The starting design was a nanobody set against an archaeal TRAM domain-containing protein, using its three CDRs and part of its framework to cover a surface made largely of loops. Every structure and binding outcome described here was computed, and none was measured in the laboratory.

Target sequence: MAKSNKFTVVSEQNDHDHAAVRAHPRNETYHIVDYADGTARERVADLPAGSVVQMELSRAGRRSNVWRAESVRVAETDGGVELDG

Starting nanobody: EVQLVESGGGLVQPGGSLTLSCAASGFTVSDEYMAWYRQAPGKKRELVAGITSSGSISYMDSVKGRFTISRDNAKNSVYLQMNSLRAEDTAVYYCATVTVTRGPLNYVWGQGTLVTVSS

This is the structural model for those sequences.
Amino acid sequence: MAKSNKFTVVSEQNDHDHAAVRAHPRNETYHIVDYADGTARERVADLPAGSVVQMELSRAGRRSNVWRAESVRVAETDGGVELDG
Amino acid sequence: EVQLVESGGGLVQPGGSLTLSCAASGFTVSDEYMAWYRQAPGKKRELVAGITSSGSISYMDSVKGRFTISRDNAKNSVYLQMNSLRAEDTAVYYCATVTVTRGPLNYVWGQGTLVTVSS
């Protein structure tokens, strides 16, 4: 089952490609350990803590609360992204 | 006690094949996210392939079509079939699982198995 929502990045992607995000509005924390493709992985890698992003997540473990990022939307919309030279 | 033991690494020529094995103990592989990582000298450890508890699979872009991750629940093991090997695939390969404790992720790694691709 996938969850599609706005999330706030709590912990930036680490050296093992893992990140943590918090869902809105319920404040549930999701641990991202896998990515559907390289695009999703790199988009999460570019997100600093505090970023708000749209994501689709699915469960990666049955016993463990770990998730796979199926898609990540980091457009110039909500979240304050600005393009600088 | 959770343990992962890799095997199957070795020296192989470009274009060759190897099968890596990861035997797990202390937990059931089908309950967890299982992954293969690799680390080449001077490079960051990178996620190569993953298999979720439901069986969804992912690969890093450079290995798609050449590597296949699989799981054998009867043997409580995960495998990485590596075909069409290239020099860039030379690395120590690690089997891993990740669980969540009360805060940080809890990584379990094997000791690694060396794959060397050289003509």
């Amino acid at each position: 089952m996938a969850k599609s929502n706005k999330f706030t990045v709590v912990s930036e992607q680490n050296d093992h490609d893992h990140a943590a995000v918090r869902a809105h509005p319920r404040n549930e924390t999701y641990h991202i350990v896998d990515y559907a493709d390289g695009t999703a992985r790199e988009r999460v890698a570019d997100l600093p803590a505090g970023s708000v992003v749209q994501m689709e997540l699915s469960r990666a473990g049955r016993r463990s609360n770990v998730w796979r990022a199926e898609s990540v939307r980091v457009a110039e919309t909500d979240g304050g992204v600005e393009l600088d030279g | 006690e959770v343990q992962l033991v890799e095997s199957g690494g070795g020296l192989v020529q470009p274009g060759g094949s190897l099968t890596l094995s990861c035997a797990a103990s202390g937990f059931t592989v089908s309950d967890e996210y299982m992954a293969w990582y690799r680390q080449a000298p001077g490079k960051k450890r990178e996620l190569v392939a993953g298999i979720t508890s439901s069986g969804s699979i992912s690969y890093m872009d450079s290995v798609k079509g050449r590597f296949t991750i699989s799981r054998d629940n009867a043997k409580n093991s995960v495998y990485l079939q590596m075909n069409s090997l290239r020099a860039e695939d030379t690395a120590v390969y690690y089997c891993a699982t990740v669980t969540v404790t009360r805060g940080p992720l809890n990584y379990v790694w094997g000791q690694g198995t060396l794959v060397t691709v050289s003509s």

Residues are numbered sequentially along each chain, not by an antibody scheme. In CDR1, Tyr33 lay against target Val33, Asp34 and Ala60, while Asp31 formed a salt bridge with target Arg62. CDR2 reached the target's Ala60 to Arg62 loop, Asp34 and Arg68. CDR3 and nearby framework residues covered target His16, His18 and His31.

The first mutant, T52Y in CDR2, was predicted to weaken binding greatly. Binder Thr52 had rested against target Ala60, but with tyrosine there the nanobody could not be placed reliably. The ring probably needed more room than this site offered, and threonine was kept.

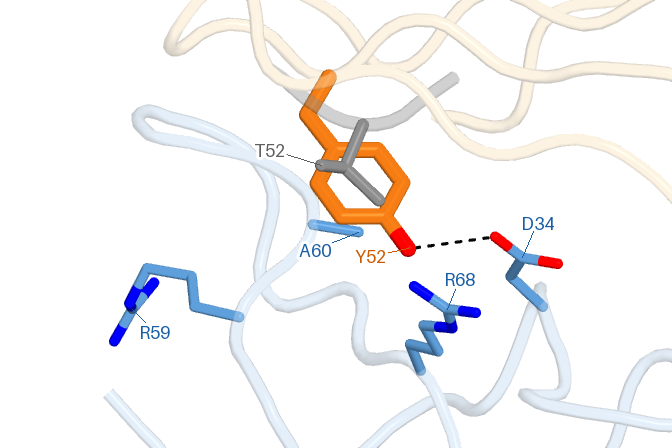
T52Y is shown with the old side chain in gray, the new one in orange, and target Asp34, Arg59, Ala60 and Arg68 in blue. Each close-up shows one of several predicted models, with close polar atoms joined by dashes; only those that persist from model to model count as bonds in the text.

V100Y, in CDR3, scored about level with the starting design. Tyrosine touched target His31 and Asn65, just as valine had, so the larger side chain fitted without finding new partners. The mutation was not retained.

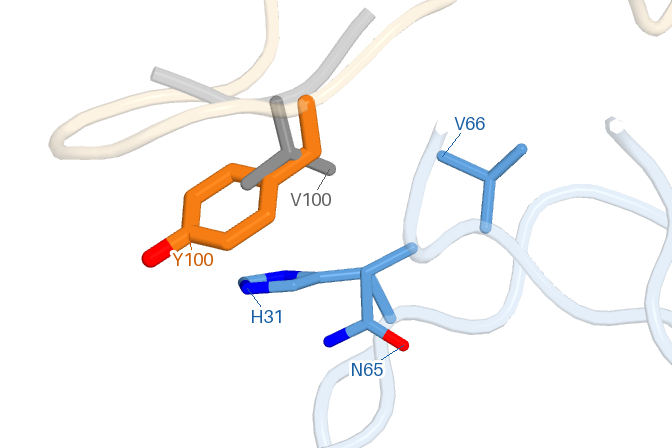
V100Y is shown beside target His31, Asn65 and Val66.

The CDR2 mutation S53I left predicted binding essentially unchanged. Isoleucine gave up the serine hydroxyl's hydrogen bonds to the backbone of target Ala60 and Arg62, but kept the main-chain bond to Ala60 and lay along Arg59 to Arg62. Broader packing may have offset the polar loss. Serine stayed.

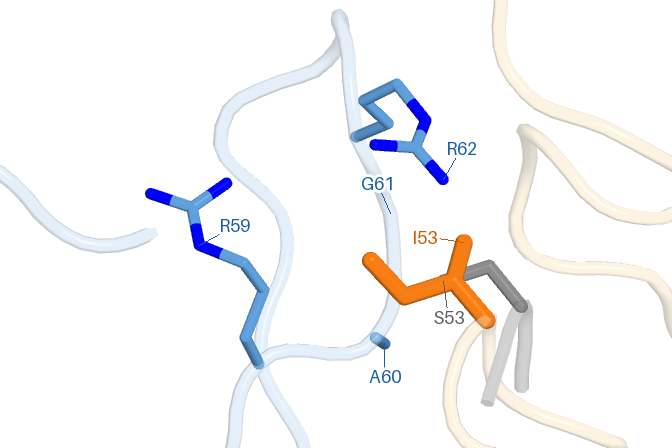
S53I is shown with target Arg59, Ala60, Gly61 and Arg62.

I57N, also in CDR2, came out ahead in the prediction. The backbone of binder Ile57 had hydrogen-bonded to target Arg68, whereas Asn57 only grazed that residue. The arginine instead bonded to binder Ser56 and Ser58, suggesting that the benefit arose through the neighbors of the mutated residue. This mutant became the best design so far.

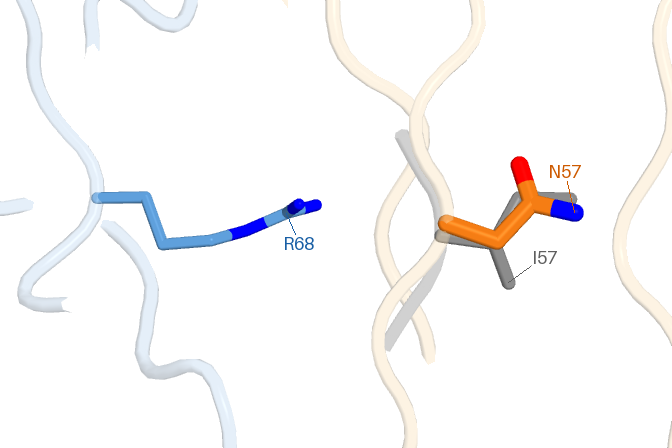
I57N is shown next to target Arg68.

Adding G50H in CDR2 made no appreciable difference to predicted binding. Binder Gly50 had hardly reached target Asp34, while histidine pressed against it and formed a hydrogen bond. However, the pose shifted, and binder Tyr33 lost its hold on target Asp34 and Ala60. One interaction seemed to have been traded for another, and G50H was set aside.

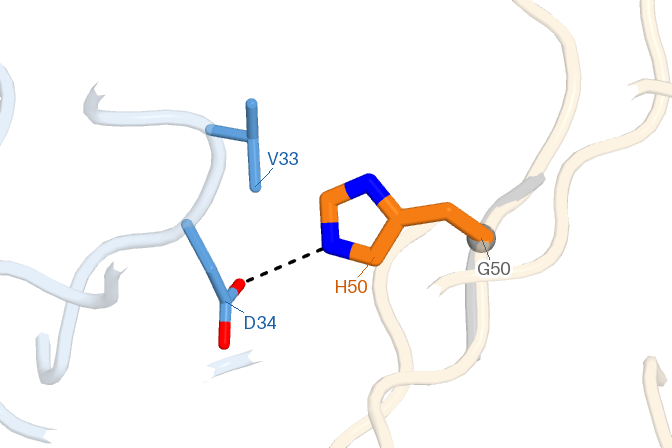
G50H is shown near target Val33 and Asp34, with the old binder laid onto the new pose.

The S56N mutant was expected to be a weaker binder than the best design so far. Binder Ser56 had bonded to target Arg68 through both backbone and side chain, and asparagine scarcely met it. A backbone bond from binder Asn57 to the arginine appeared but apparently did not compensate, so Ser56 remained.

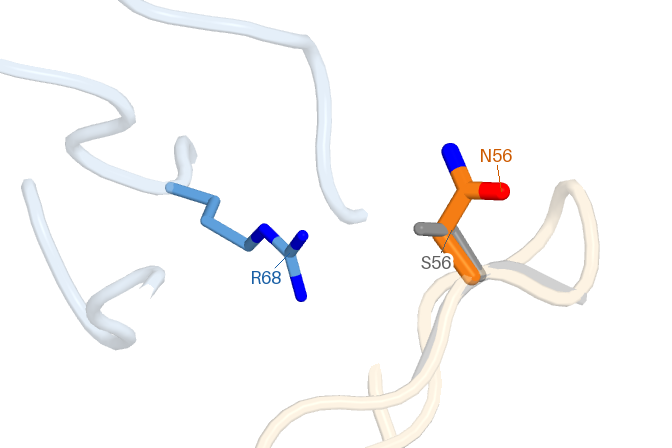
S56N is shown next to target Arg68.

E32Y, in CDR1, came out roughly even in the prediction. Binder Glu32 had hydrogen-bonded to target Ser64, whereas tyrosine leaned against target Arg63. Aromatic rings often pack well on arginine, and this contact may have been worth about as much as the one it replaced. Glutamate was kept.

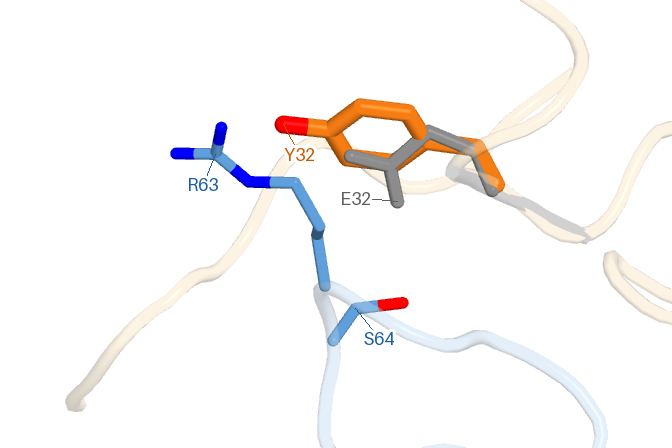
E32Y is shown with target Arg63 and Ser64.

S58D, in CDR2, was predicted to impair binding. Binder Ser58 had hydrogen-bonded to target Asp34 and Arg68. Aspartate gained a salt bridge with target Arg41 and a bond to the backbone of target Tyr35, but it also put a negative charge beside Asp34. Repulsion and the loss of the serine's bonds probably outweighed those gains, and the mutation was dropped.

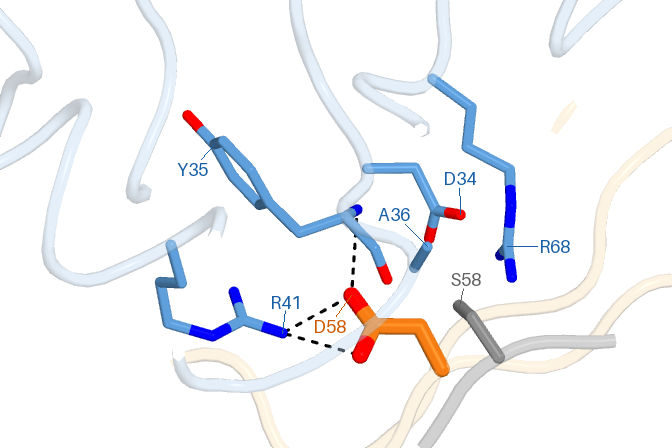
S58D is shown among target Asp34, Tyr35, Ala36, Arg41 and Arg68.

At the same position, S58Q scored far below the best design so far. The serine's bonds to target Asp34 and Arg68 gave way to a complex too uncertain to interpret. Since glutamine is neutral, charge could not account for both results here, and the site more likely also favored a small side chain.

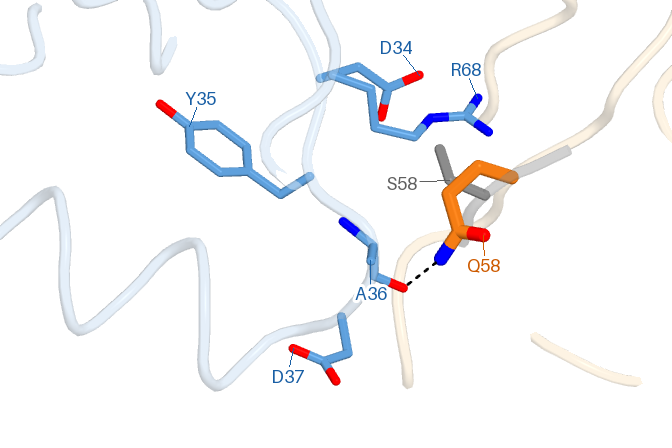
S58Q is shown with target Asp34 to Asp37 and Arg68.

Y59I, one residue along, came out behind in the prediction. Binder Tyr59 had made no consistent contact with the target, and isoleucine merely brushed target Ala36 and Asp37. Binder Ser53 lost a hydrogen bond to the backbone of target Ala60, but the local contacts did not explain the result. Tyrosine stayed.

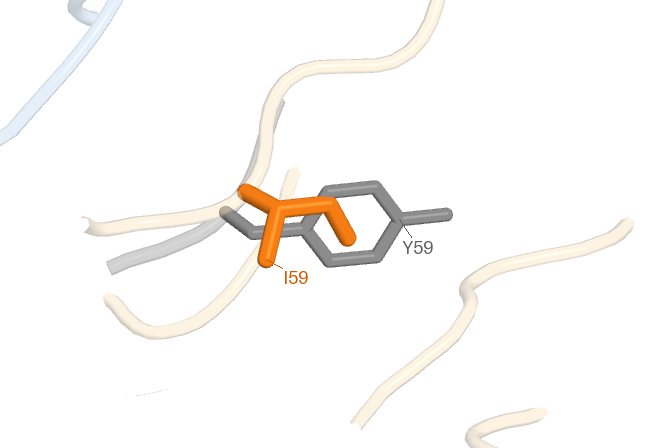
Y59I is shown with no target residue close enough to be drawn.

The double mutant carrying Y33V and T52I was predicted to weaken binding. Valine still touched target Val33 and Ala60 but lacked the tyrosine's packing and hydrogen bond with target Asp34. Binder Ile52 kept the threonine's contact with Ala60 and added target Arg68. Losing Asp34 was a plausible cause, although the effects of the two mutations could not be separated. Neither was kept.

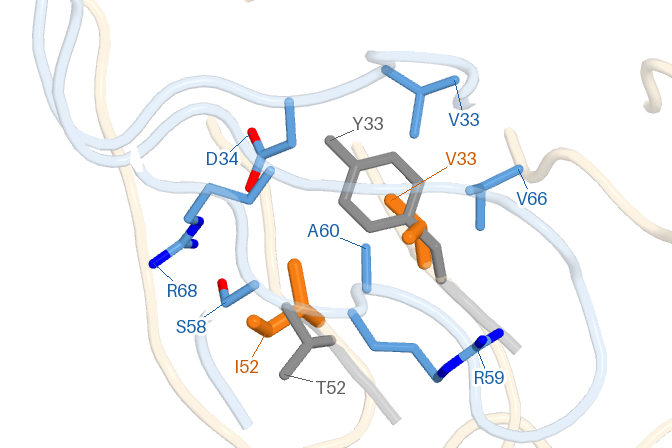
Y33V and T52I are shown with target residues including Val33, Asp34, Ala60 and Arg68.

N57I together with V100T was predicted to strengthen binding. Restoring binder Ile57 brought back its backbone bond to target Arg68, at the expense of those from binder Ser56 and Ser58. In CDR3, where Val100 had been making only glancing contacts, Thr100 hydrogen-bonded to the backbone of target Asn65 and, through its own backbone, to target Ser64.

This became the best design so far. It differed from the starting nanobody by V100T alone, so its advantage over the start could be assigned to threonine, perhaps because it added a hydroxyl beside a polar loop while keeping a valine-like shape.

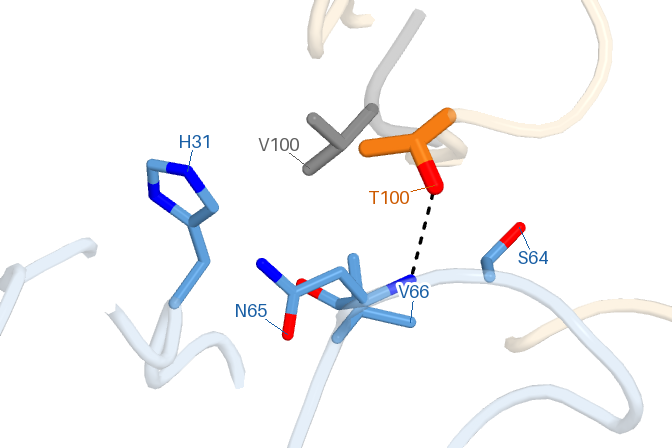
V100T is shown with target His31, Ser64, Asn65 and Val66.

On this background, Y33E was expected to give a much weaker binder. Tyrosine had spanned target Val33, Asp34 and Ala60, and with glutamate no dependable arrangement emerged. Removing the ring while bringing a negative charge toward Asp34 probably suited neither the nonpolar nor the acidic part of this patch. The mutation was discarded.

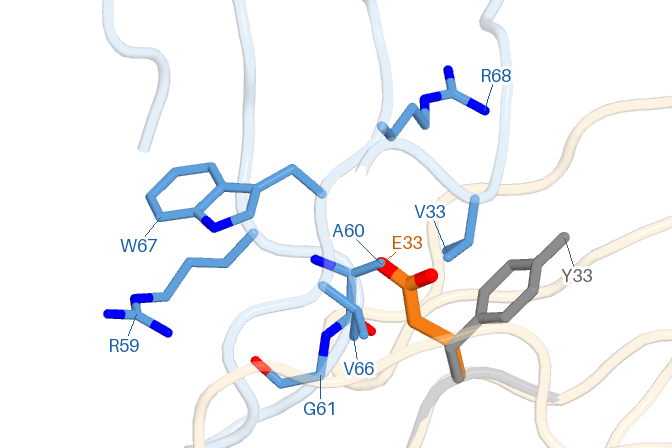
The Y33E mutant is laid onto the earlier design's pose, near target residues including Val33, Ala60, Val66 and Arg68.

T100S scored about the same as the best design so far. Like threonine, serine lay against target Asn65 and bonded to target Ser64 through its backbone, though its bond to Asn65 now ran between main chains. The threonine methyl group therefore seemed dispensable, but with no clear gain, Thr100 was retained.

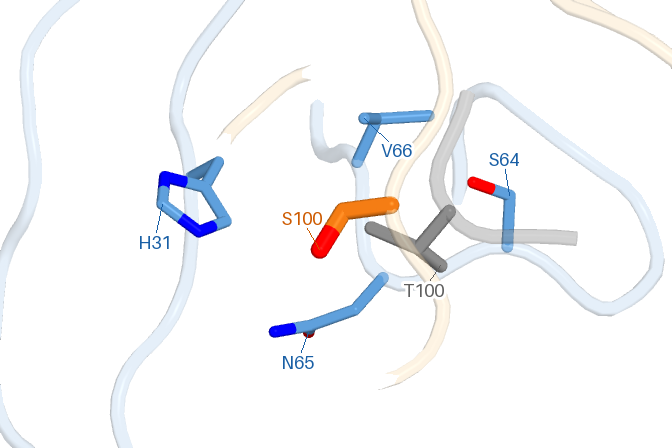
T100S is shown with target His31, Ser64, Asn65 and Val66.

Y33W was predicted to improve binding. Tryptophan preserved the tyrosine's contacts with target Val33, Asp34 and Ala60, including a hydrogen bond to Asp34, which its indole NH can donate. Binder Val98 and Leu105 settled against target Val66, and binder Asp61 bonded to the backbone of target Gly38, although binder Thr100 lost its hydrogen bonds. The broader ring may have filled the site more fully, and the mutation was carried forward.

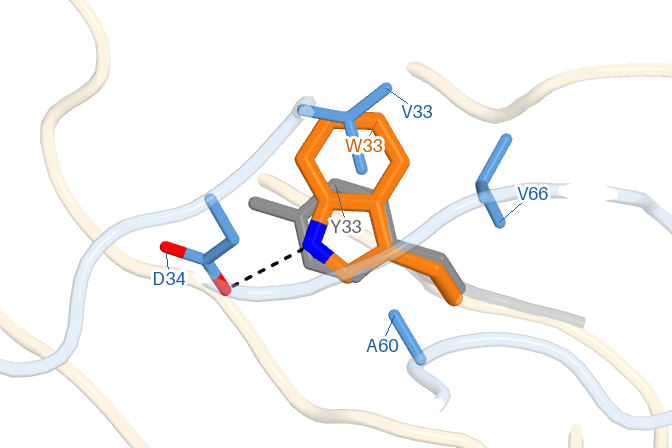
Y33W is shown against target Val33, Asp34, Ala60 and Val66.

W33I came out far behind in the prediction. Isoleucine touched the same target residues and made a main-chain bond to Ala60, but its side chain could not hydrogen-bond to Asp34. Binder Leu47 also lost contact with that aspartate, as did binder Val98 with target Val66. Hydrophobicity alone appeared insufficient, so tryptophan stayed.

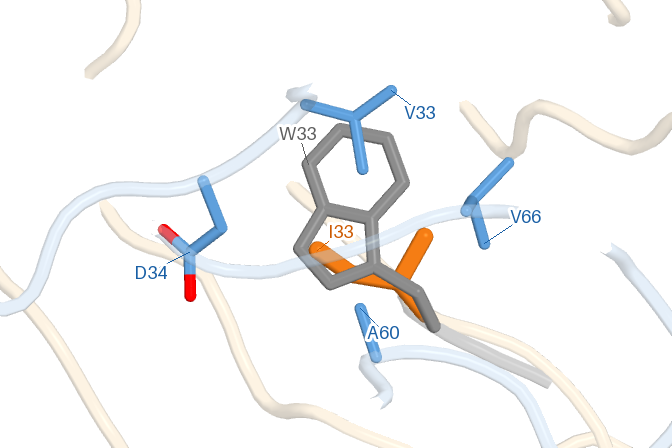
W33I is shown against target Val33, Asp34, Ala60 and Val66.

V98Y, in CDR3, scored below the best design so far. Valine had rested on target Val66, and tyrosine extended that contact to target His31 and Val33 while its backbone bonded to target Ser64. Meanwhile, binder Leu105 came away from target His18 and Val66. The ring may have displaced a useful neighbor, and it was not kept.

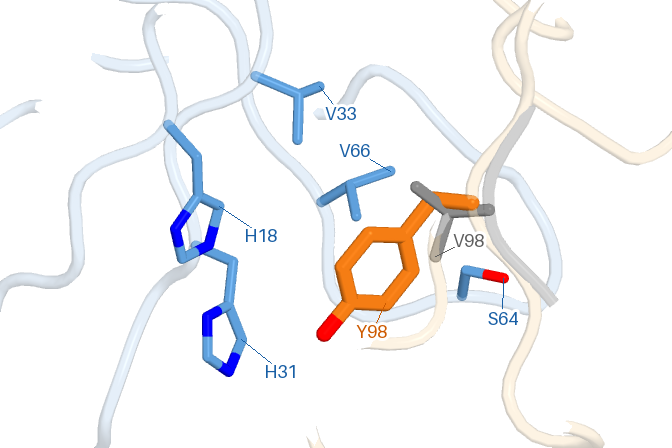
V98Y is shown among target His18, His31, Val33, Ser64 and Val66.

Combining W33N with S53D was predicted to impair binding severely. Binder Trp33 and Ser53 had both held target Ala60 and its surroundings, and the mutant had no reliable placement. Loss of the ring was consistent with the other results at position 33, but the aspartate could also have contributed. Both mutations were rejected.

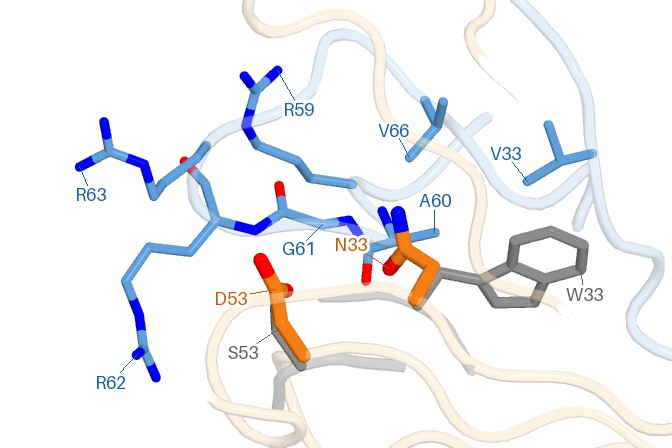
The mutant carrying W33N and S53D is laid onto the earlier design's pose, beside target Val33, Arg59 to Arg63 and Val66.

The best design overall carried Y33W and V100T, with position 57 returned to isoleucine. Its interface was modelled with confidence, and it was expected to be a much stronger binder than the starting nanobody.

Final nanobody: EVQLVESGGGLVQPGGSLTLSCAASGFTVSDEWMAWYRQAPGKKRELVAGITSSGSISYMDSVKGRFTISRDNAKNSVYLQMNSLRAEDTAVYYCATVTTTRGPLNYVWGQGTLVTVSS

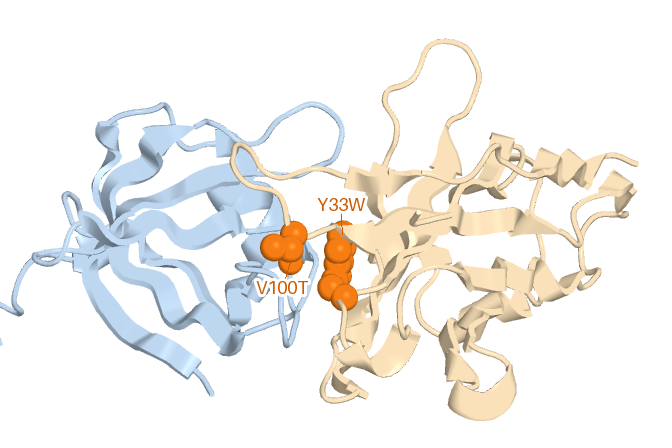
The whole final complex is shown with the target in pale blue, the binder in pale orange, and the side chains that differ from the start as orange spheres.

Against this target, the predictions favored a large aromatic hydrogen-bond donor at binder position 33, preferably tryptophan, covering target Val33 and Ala60 while bonding to Asp34. They favored small hydroxyl-bearing residues at binder positions 52, 56 and 58, and threonine or serine at 100, beside target Ser64 and Asn65. Around these, the modelled interface rested on binder Asp31 pairing with target Arg62, the backbone at binder position 53 meeting target Ala60, and binder Tyr37, Leu105, Tyr107 and Trp109 covering the target's histidines.

The changes to avoid were loss of the ring at binder position 33 or 59, a bulky ring at 52 or 98, asparagine at 56, and a longer or acidic side chain at 58, next to target Asp34. New contacts often brought no predicted gain when existing ones were lost, so each mutation was best judged by its effect on the whole interface.